Interviewer: The target is a Cyanovirin-N domain-containing protein from Aspergillus: MAPKTLLVTLALASGALSAVTGTFARYLGGNCSVLAGTNTIVENSCFNIEGFPYTGFAGAVVSGACEDASKTPTLNLYLDPGCETNFFTSFTMGAEEQCVTEAGSVQSATLVCA

The starting binder is a nanobody, numbered sequentially rather than by an antibody scheme: QVQLQESGGGLVQAGGSLRLSCTYSGQTSSIVGVGWFRQAPGKERETVATIIFTASFIQYADAVKGRFTISRDNAKDTVYLEMNSLKPEDTAVYYCASAAFTGGNLAFVNWGQGTQVTVSS

The two are predicted to dock like this:
């Protein structure tokens, strides 16, 4: 057996959880048919975007996990910048995107464990 | 660069009709859609209608649904706003703007100078 499993892979077995990183995607058209924008978002950060007449949203976990195993990665969307006012909608995220059909000119989003 | 020019504004009596034109030129291959906006004195600019070419998507503000129609003449690089059953509250400067991807997001990036629409009672 080749010793290619040498020391490198041992660092990955630490089991330490990191903050959740996910995707936040915005769509036009029915059933999230046309991508209008996408970005990565990190747990407990606020991502600001310019408003646009989006008709759908989605997100998926890229890496990390909630420190509290009873909580789930969740996107909170707002119609104002800053993730504090004009709450619009919220949805949970898993490993794959699922289309959330909601029409709104979202201007900020935050990823939380809730 | 993209340039947009509105035309077709004017004075019209309530209940009347106007057709606005938004002609775009320059690097038009980047244009994904066009939006019509309006701004009345002392008010914030608001979206009126949006057309996205690649998605065959059209959306109207609630205040204009059923009265206004947005359309595209691709051969003339022009988007129209047909305004019917006009009301005094439709009085505003109307702007068109081109939508394009900027930094991976769709946004309205280039704006025309505006055309005045005045609806008298």

Where does it sit?

Designer: On a patch of strands and loops. In CDR2, I52 touches target L28 and F52, and F57 touches target L28, G29 and T55. CDR3 covers target A36, F52 and P53. Every structure and outcome here is a computed prediction, with no lab measurement behind it. Each design is compared with the reference, the best so far.

Interviewer: Should I expect I52P, N105L, L106I and F108Y to boost binding?

Designer: No, expect a steep decline, with no reliable pose. All four positions touch the target in the reference, where N105 hydrogen-bonds to target R26 and L106 pairs backbones with target A36. Leucine cannot make that side-chain bond, but no single swap can be blamed.

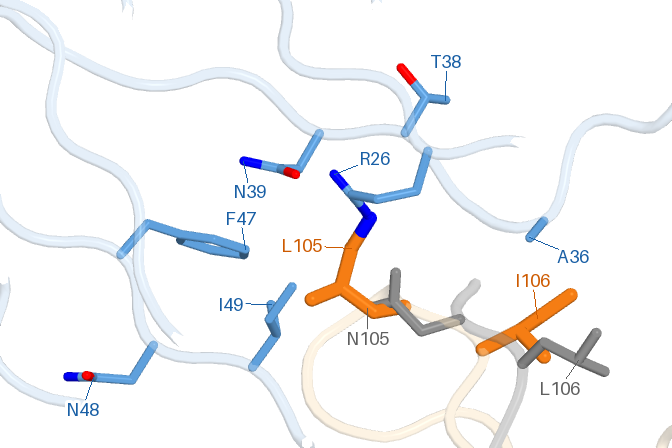
N105L and L106I near target R26 and A36, with old side chains gray, new ones orange and the target blue. In every panel, a dashed line is a polar contact in that particular model; the text counts only contacts that most of the models share.

Interviewer: Is complex formation favoured by F57L and A99I?

Designer: Favoured, in the prediction, so this becomes the reference. L57 keeps target L28 and G29 and trades T55 for V34. I99 offers target F52 more hydrocarbon than alanine does. Binder Q59 also gains hydrogen bonds to the target backbone at G29 and P53, although some packing elsewhere goes.

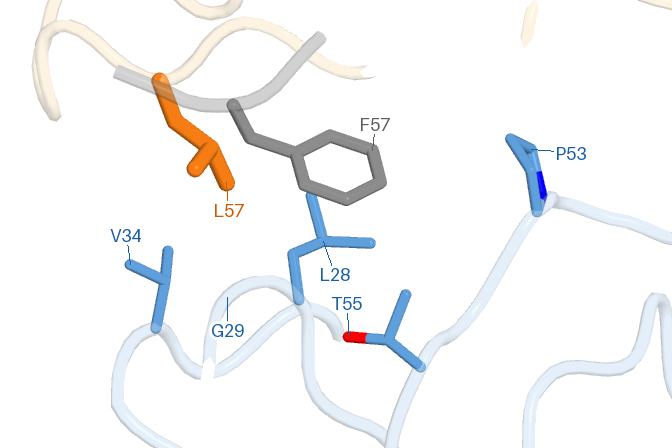
F57L beside target L28, G29 and V34.

Interviewer: Do G104P and N105D weaken predicted binding?

Designer: Yes, they do. D105 forms a salt bridge with target R26, but L106 loses its backbone bond and packing with target A36. Proline, itself only grazing the target, may constrain the loop unhelpfully.

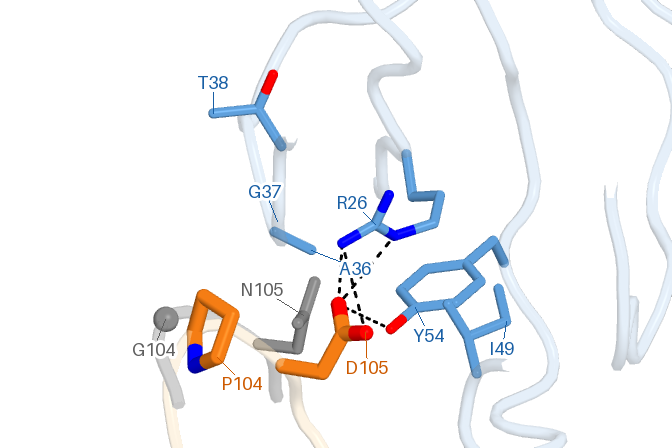
G104P and N105D near target R26, A36 and G37.

Interviewer: After F101E, G104D, L106V and A107G, does the binder attach better?

Designer: No, it is predicted to attach far less well, and its placement is uncertain. Three of these positions only skim the target, but L106 rests on target A36 and F52. Shortening it while adding two negative charges may both contribute.

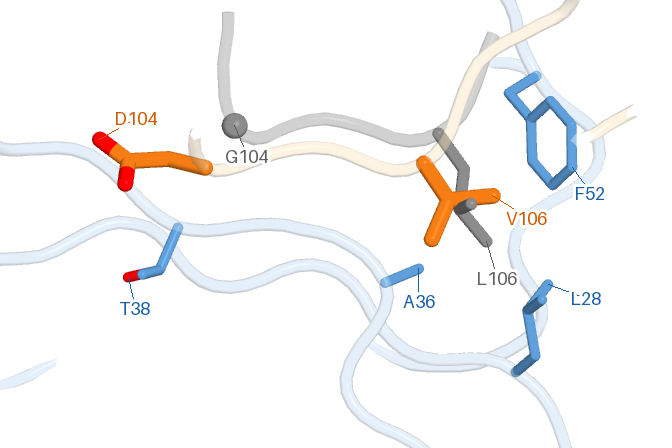
L106V and G104D near target A36, T38 and F52.

Interviewer: Do I52L, I99M, F101S and G104Q make it stickier?

Designer: No, far less sticky in the model, which finds no dependable pose. The isoleucines pack against target L28 and F52 in the reference. Their replacements are hydrophobic too, so shape could matter, as could the two polar swaps.

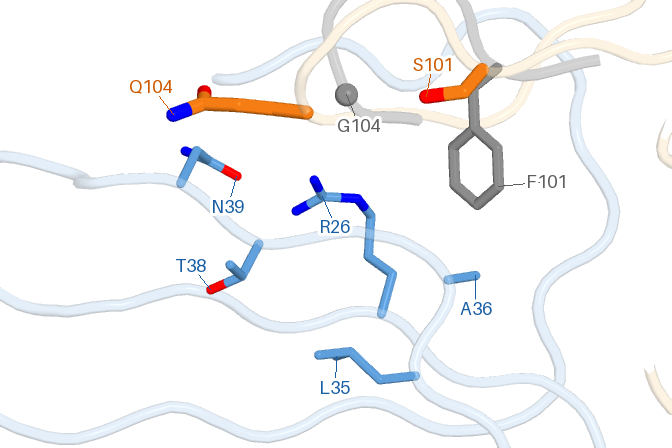
G104Q and F101S near target L35, A36 and T38.

Interviewer: Would ordering A55V, L57F, I99A and G104Y give me a better binder?

Designer: No, a much worse one is predicted. V55 still touches target V34, and Y104 hardly engages. The other two swaps undo the earlier improvement, and binder Q59 loses both hydrogen bonds, which may explain part of the drop.

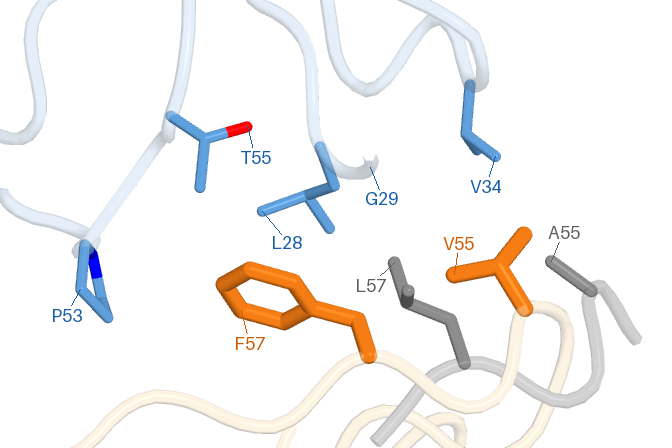
L57F and A55V beside target L28, V34 and T55.

Interviewer: Should I expect a boost from F101I and L106R?

Designer: No, expect a large decline and no trustworthy pose. F101 only brushes target A36, whereas L106 lies against target A36 and F52, a greasy spot that probably suits charged arginine poorly.

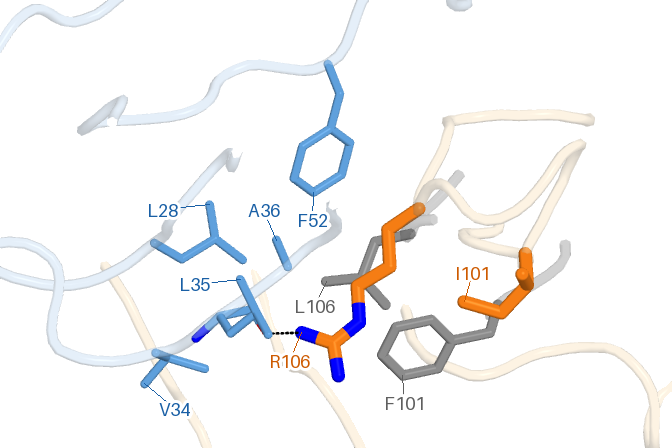
L106R and F101I near target A36 and F52.

Interviewer: Is the complex favoured by L57G alone?

Designer: Strongly disfavoured, the model says, and it cannot settle on a pose. Glycine removes the side chain covering target L28, G29 and V34, so this reference seems to depend on that packing.

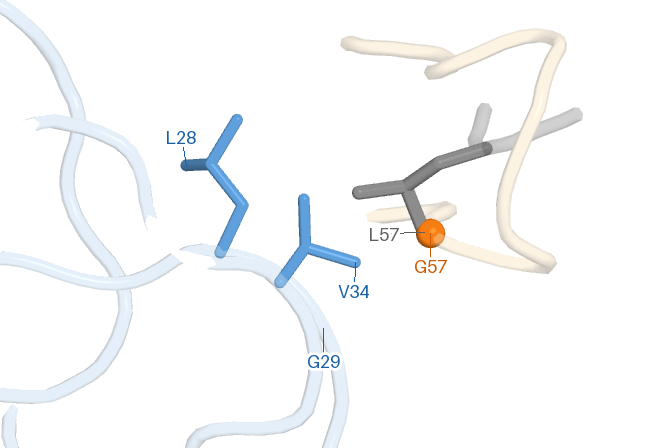
L57G beside target L28, G29 and V34.

Interviewer: Do N105M and L106F weaken binding?

Designer: Yes, in the prediction. M105 gives up the hydrogen bond to target R26 and touches target I49. F106 reaches target L28 but lacks the backbone bond to A36, and binder I52 leaves target L28. The added bulk apparently fails to repay those losses.

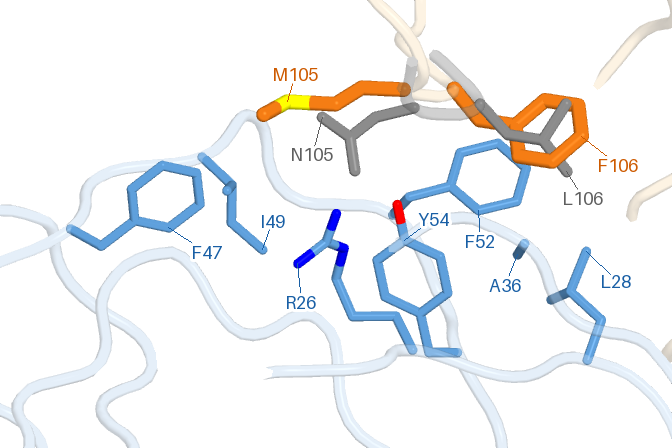
L106F and N105M near target L28, A36 and I49.

Interviewer: With L57G, I58T, Q59L and F101Y, does it attach better?

Designer: Yes, it is predicted to, and this becomes the reference. The pose shifts, leaving G57 and T58 just grazing target P53. L59 replaces glutamine's hydrogen bonds with packing on target F52, P53 and S105. Y101, with its added hydroxyl, bonds to the backbone of target L35 and packs against A36. These new contacts may be why glycine is now tolerated, though the credit belongs to the set.

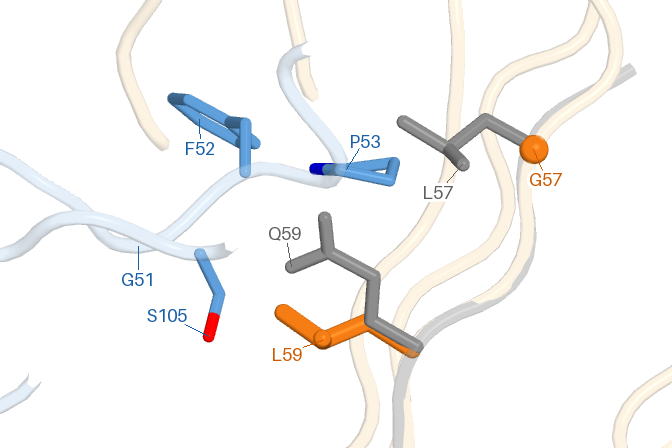
Q59L and L57G near target F52, P53 and S105, with the old binder laid onto the new pose.

Interviewer: Does L106I make it stickier?

Designer: No, the prediction is far less sticky. I106 keeps target A36 and F52, backbone bond included, and adds L28. Meanwhile binder T50, I52 and A55 each lose a contact. Branching nearer the backbone may disturb the fit, but the contacts don't fully explain so large a fall.

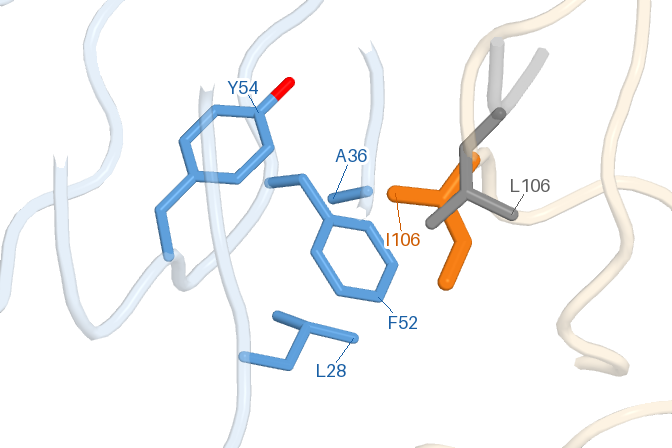
L106I among target L28, A36 and F52.

Interviewer: Would ordering A55V get me a better binder?

Designer: Yes, a better predicted binder, and the new reference. Alanine touches target L28, while valine rests on target G29, where the lack of a side chain may leave room for it. Binder N105 gains a hydrogen bond to target N39, though binder T50 leaves target F52.

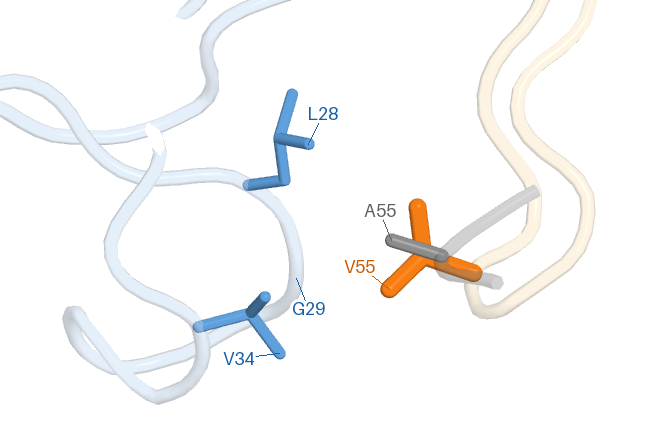
A55V beside target L28, G29 and V34.

Interviewer: Should I expect I52V and F108I to help binding?

Designer: No, expect a decline. V52 keeps target P53 but loses L28, plausibly because it is one carbon shorter. I108 retains target E50 and F52, though losing the aromatic ring could also cost something.

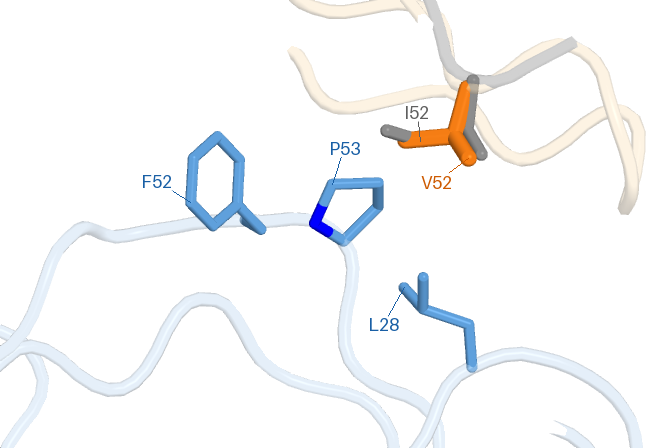
I52V near target L28, F52 and P53.

Interviewer: Do G57K and Y101E favour the complex?

Designer: They heavily disfavour it in the model, leaving no credible pose. Lysine puts a long charged chain where glycine skims target P53. Glutamate removes the tyrosine that engages target L35 and A36. Either could be responsible.

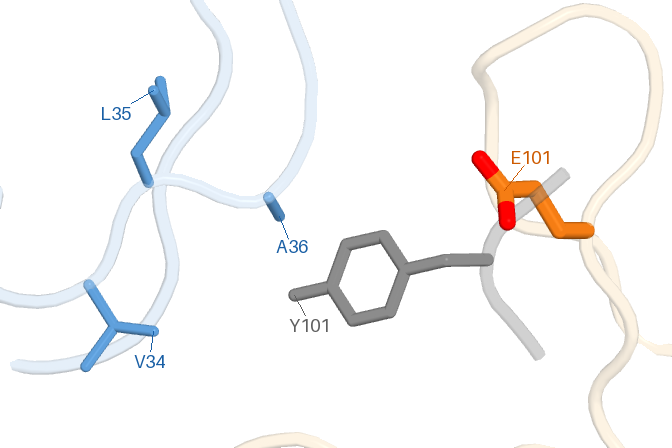
Y101E beside target V34, L35 and A36.

Interviewer: Do G57A and Y101T weaken binding?

Designer: Yes, weaker binding is predicted. A57 packs against target P53, but T101 makes no lasting contact, and binder N105 loses its bond to target N39. Threonine has a hydroxyl, yet probably lacks the reach for target L35.

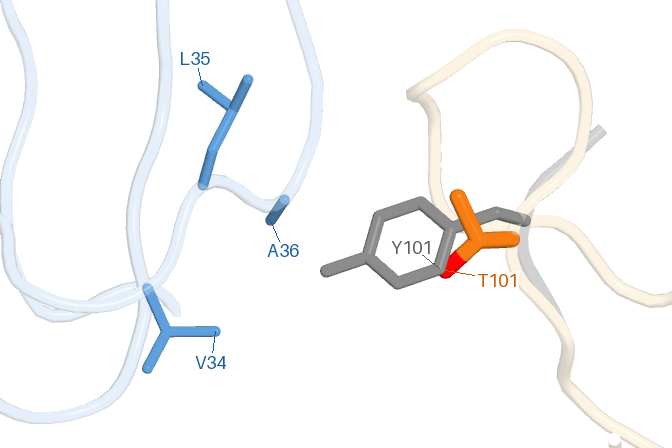
Y101T beside target V34, L35 and A36.

Interviewer: After G57F, Y101R, G103R and F108Y, does it attach better?

Designer: No, much less well in the prediction, and the pose moves. F57 finds target L28 and G29, while binder I52 and V55 lose their former partners. R101 bonds to the backbone of target A36 instead of L35, R103 holds nothing steadily, and Y108 keeps target F52 but loses E50. The new contacts seem a poor exchange.

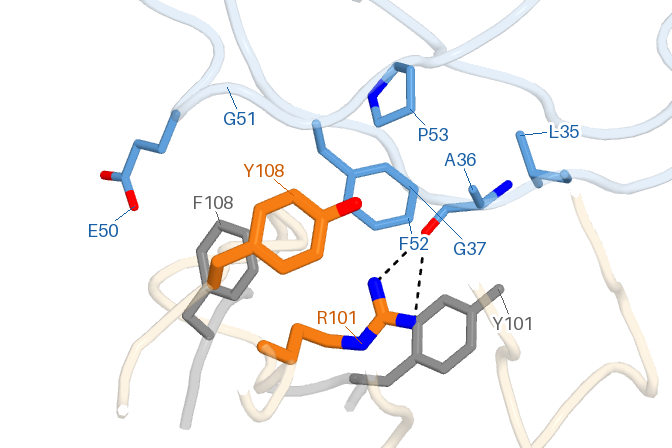
F108Y and Y101R near target L35, A36, E50 and F52.

Interviewer: Do L59H and N105H make it stickier?

Designer: No, far less sticky, as modelled. In a shifted pose, H59 leaves target F52, P53 and S105 for target T55 and A103. H105 barely reaches the target, whereas asparagine bonds to target N39 and the T38 backbone. Histidine seems to replace neither residue well, though the effects can't be separated.

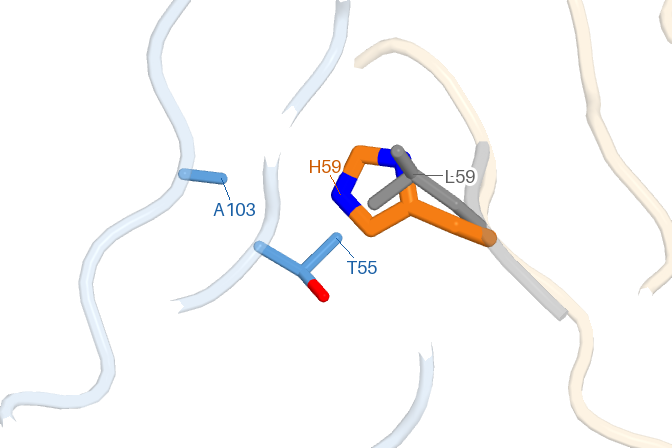
L59H near target T55 and A103, with the old binder laid onto the new pose.

Interviewer: Would ordering Y101G give me a better binder?

Designer: No, a far worse one is predicted, with no convincing pose. This lone swap removes both the ring against target A36 and the hydroxyl near target L35, which suggests tyrosine anchors this reference. Glycine may also loosen the loop.

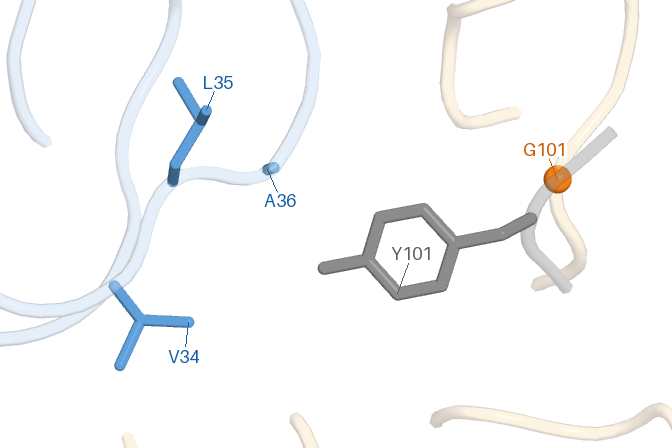
Y101G beside target V34, L35 and A36.

Interviewer: Should I expect a boost from L59D, I99K, N105R and A107I?

Designer: No, expect a sharp decline and an unresolved pose. Charges replace two hydrophobic side chains on target F52, which is probably costly. Arginine also replaces the asparagine bonded to target T38 and N39, and isoleucine enlarges a residue that only brushes target F52.

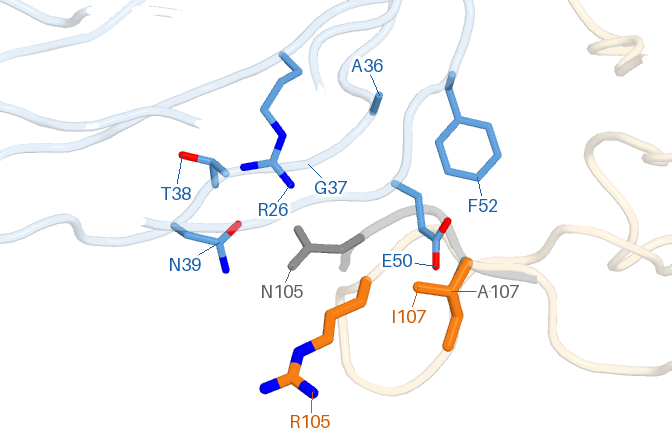
N105R and A107I near target T38, N39 and F52, with the variant laid onto the earlier design's pose.

Interviewer: Which design comes out best?

Designer: The one carrying A55V, F57G, I58T, Q59L, A99I and F101Y relative to the start. It is predicted to bind far better, with a confidently modelled interface: QVQLQESGGGLVQAGGSLRLSCTYSGQTSSIVGVGWFRQAPGKERETVATIIFTVSGTLYADAVKGRFTISRDNAKDTVYLEMNSLKPEDTAVYYCASIAYTGGNLAFVNWGQGTQVTVSS

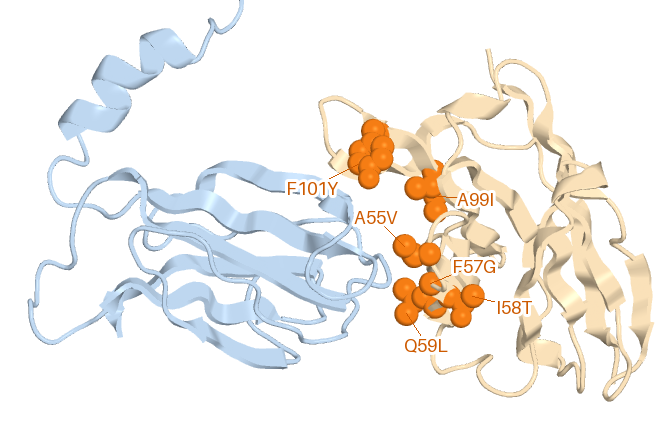
The whole final complex, target pale blue and binder pale orange, with side chains that differ from the start as orange spheres.

Interviewer: So what does this target want from a binder?

Designer: The predictions favour hydrophobic cover around target L28, F52 and P53, supplied by binder I52, L59, I99, L106 and F108, with V55 against target G29. Along the target's L35 to N39 stretch they favour hydrogen bonds, from tyrosine at binder 101, asparagine at 105 and the backbone of L106.

Single swaps give the firmest evidence, favouring valine over alanine at 55, tyrosine over glycine at 101 and leucine over isoleucine at 106. Binder position 57 depends on context: it prefers leucine in the earlier pose, yet accepts glycine alongside T58, L59 and Y101. Avoid shrinking Y101 or reshaping L106, and be wary of new charges. Every design that adds one fares worse in the predictions, although always with other swaps present.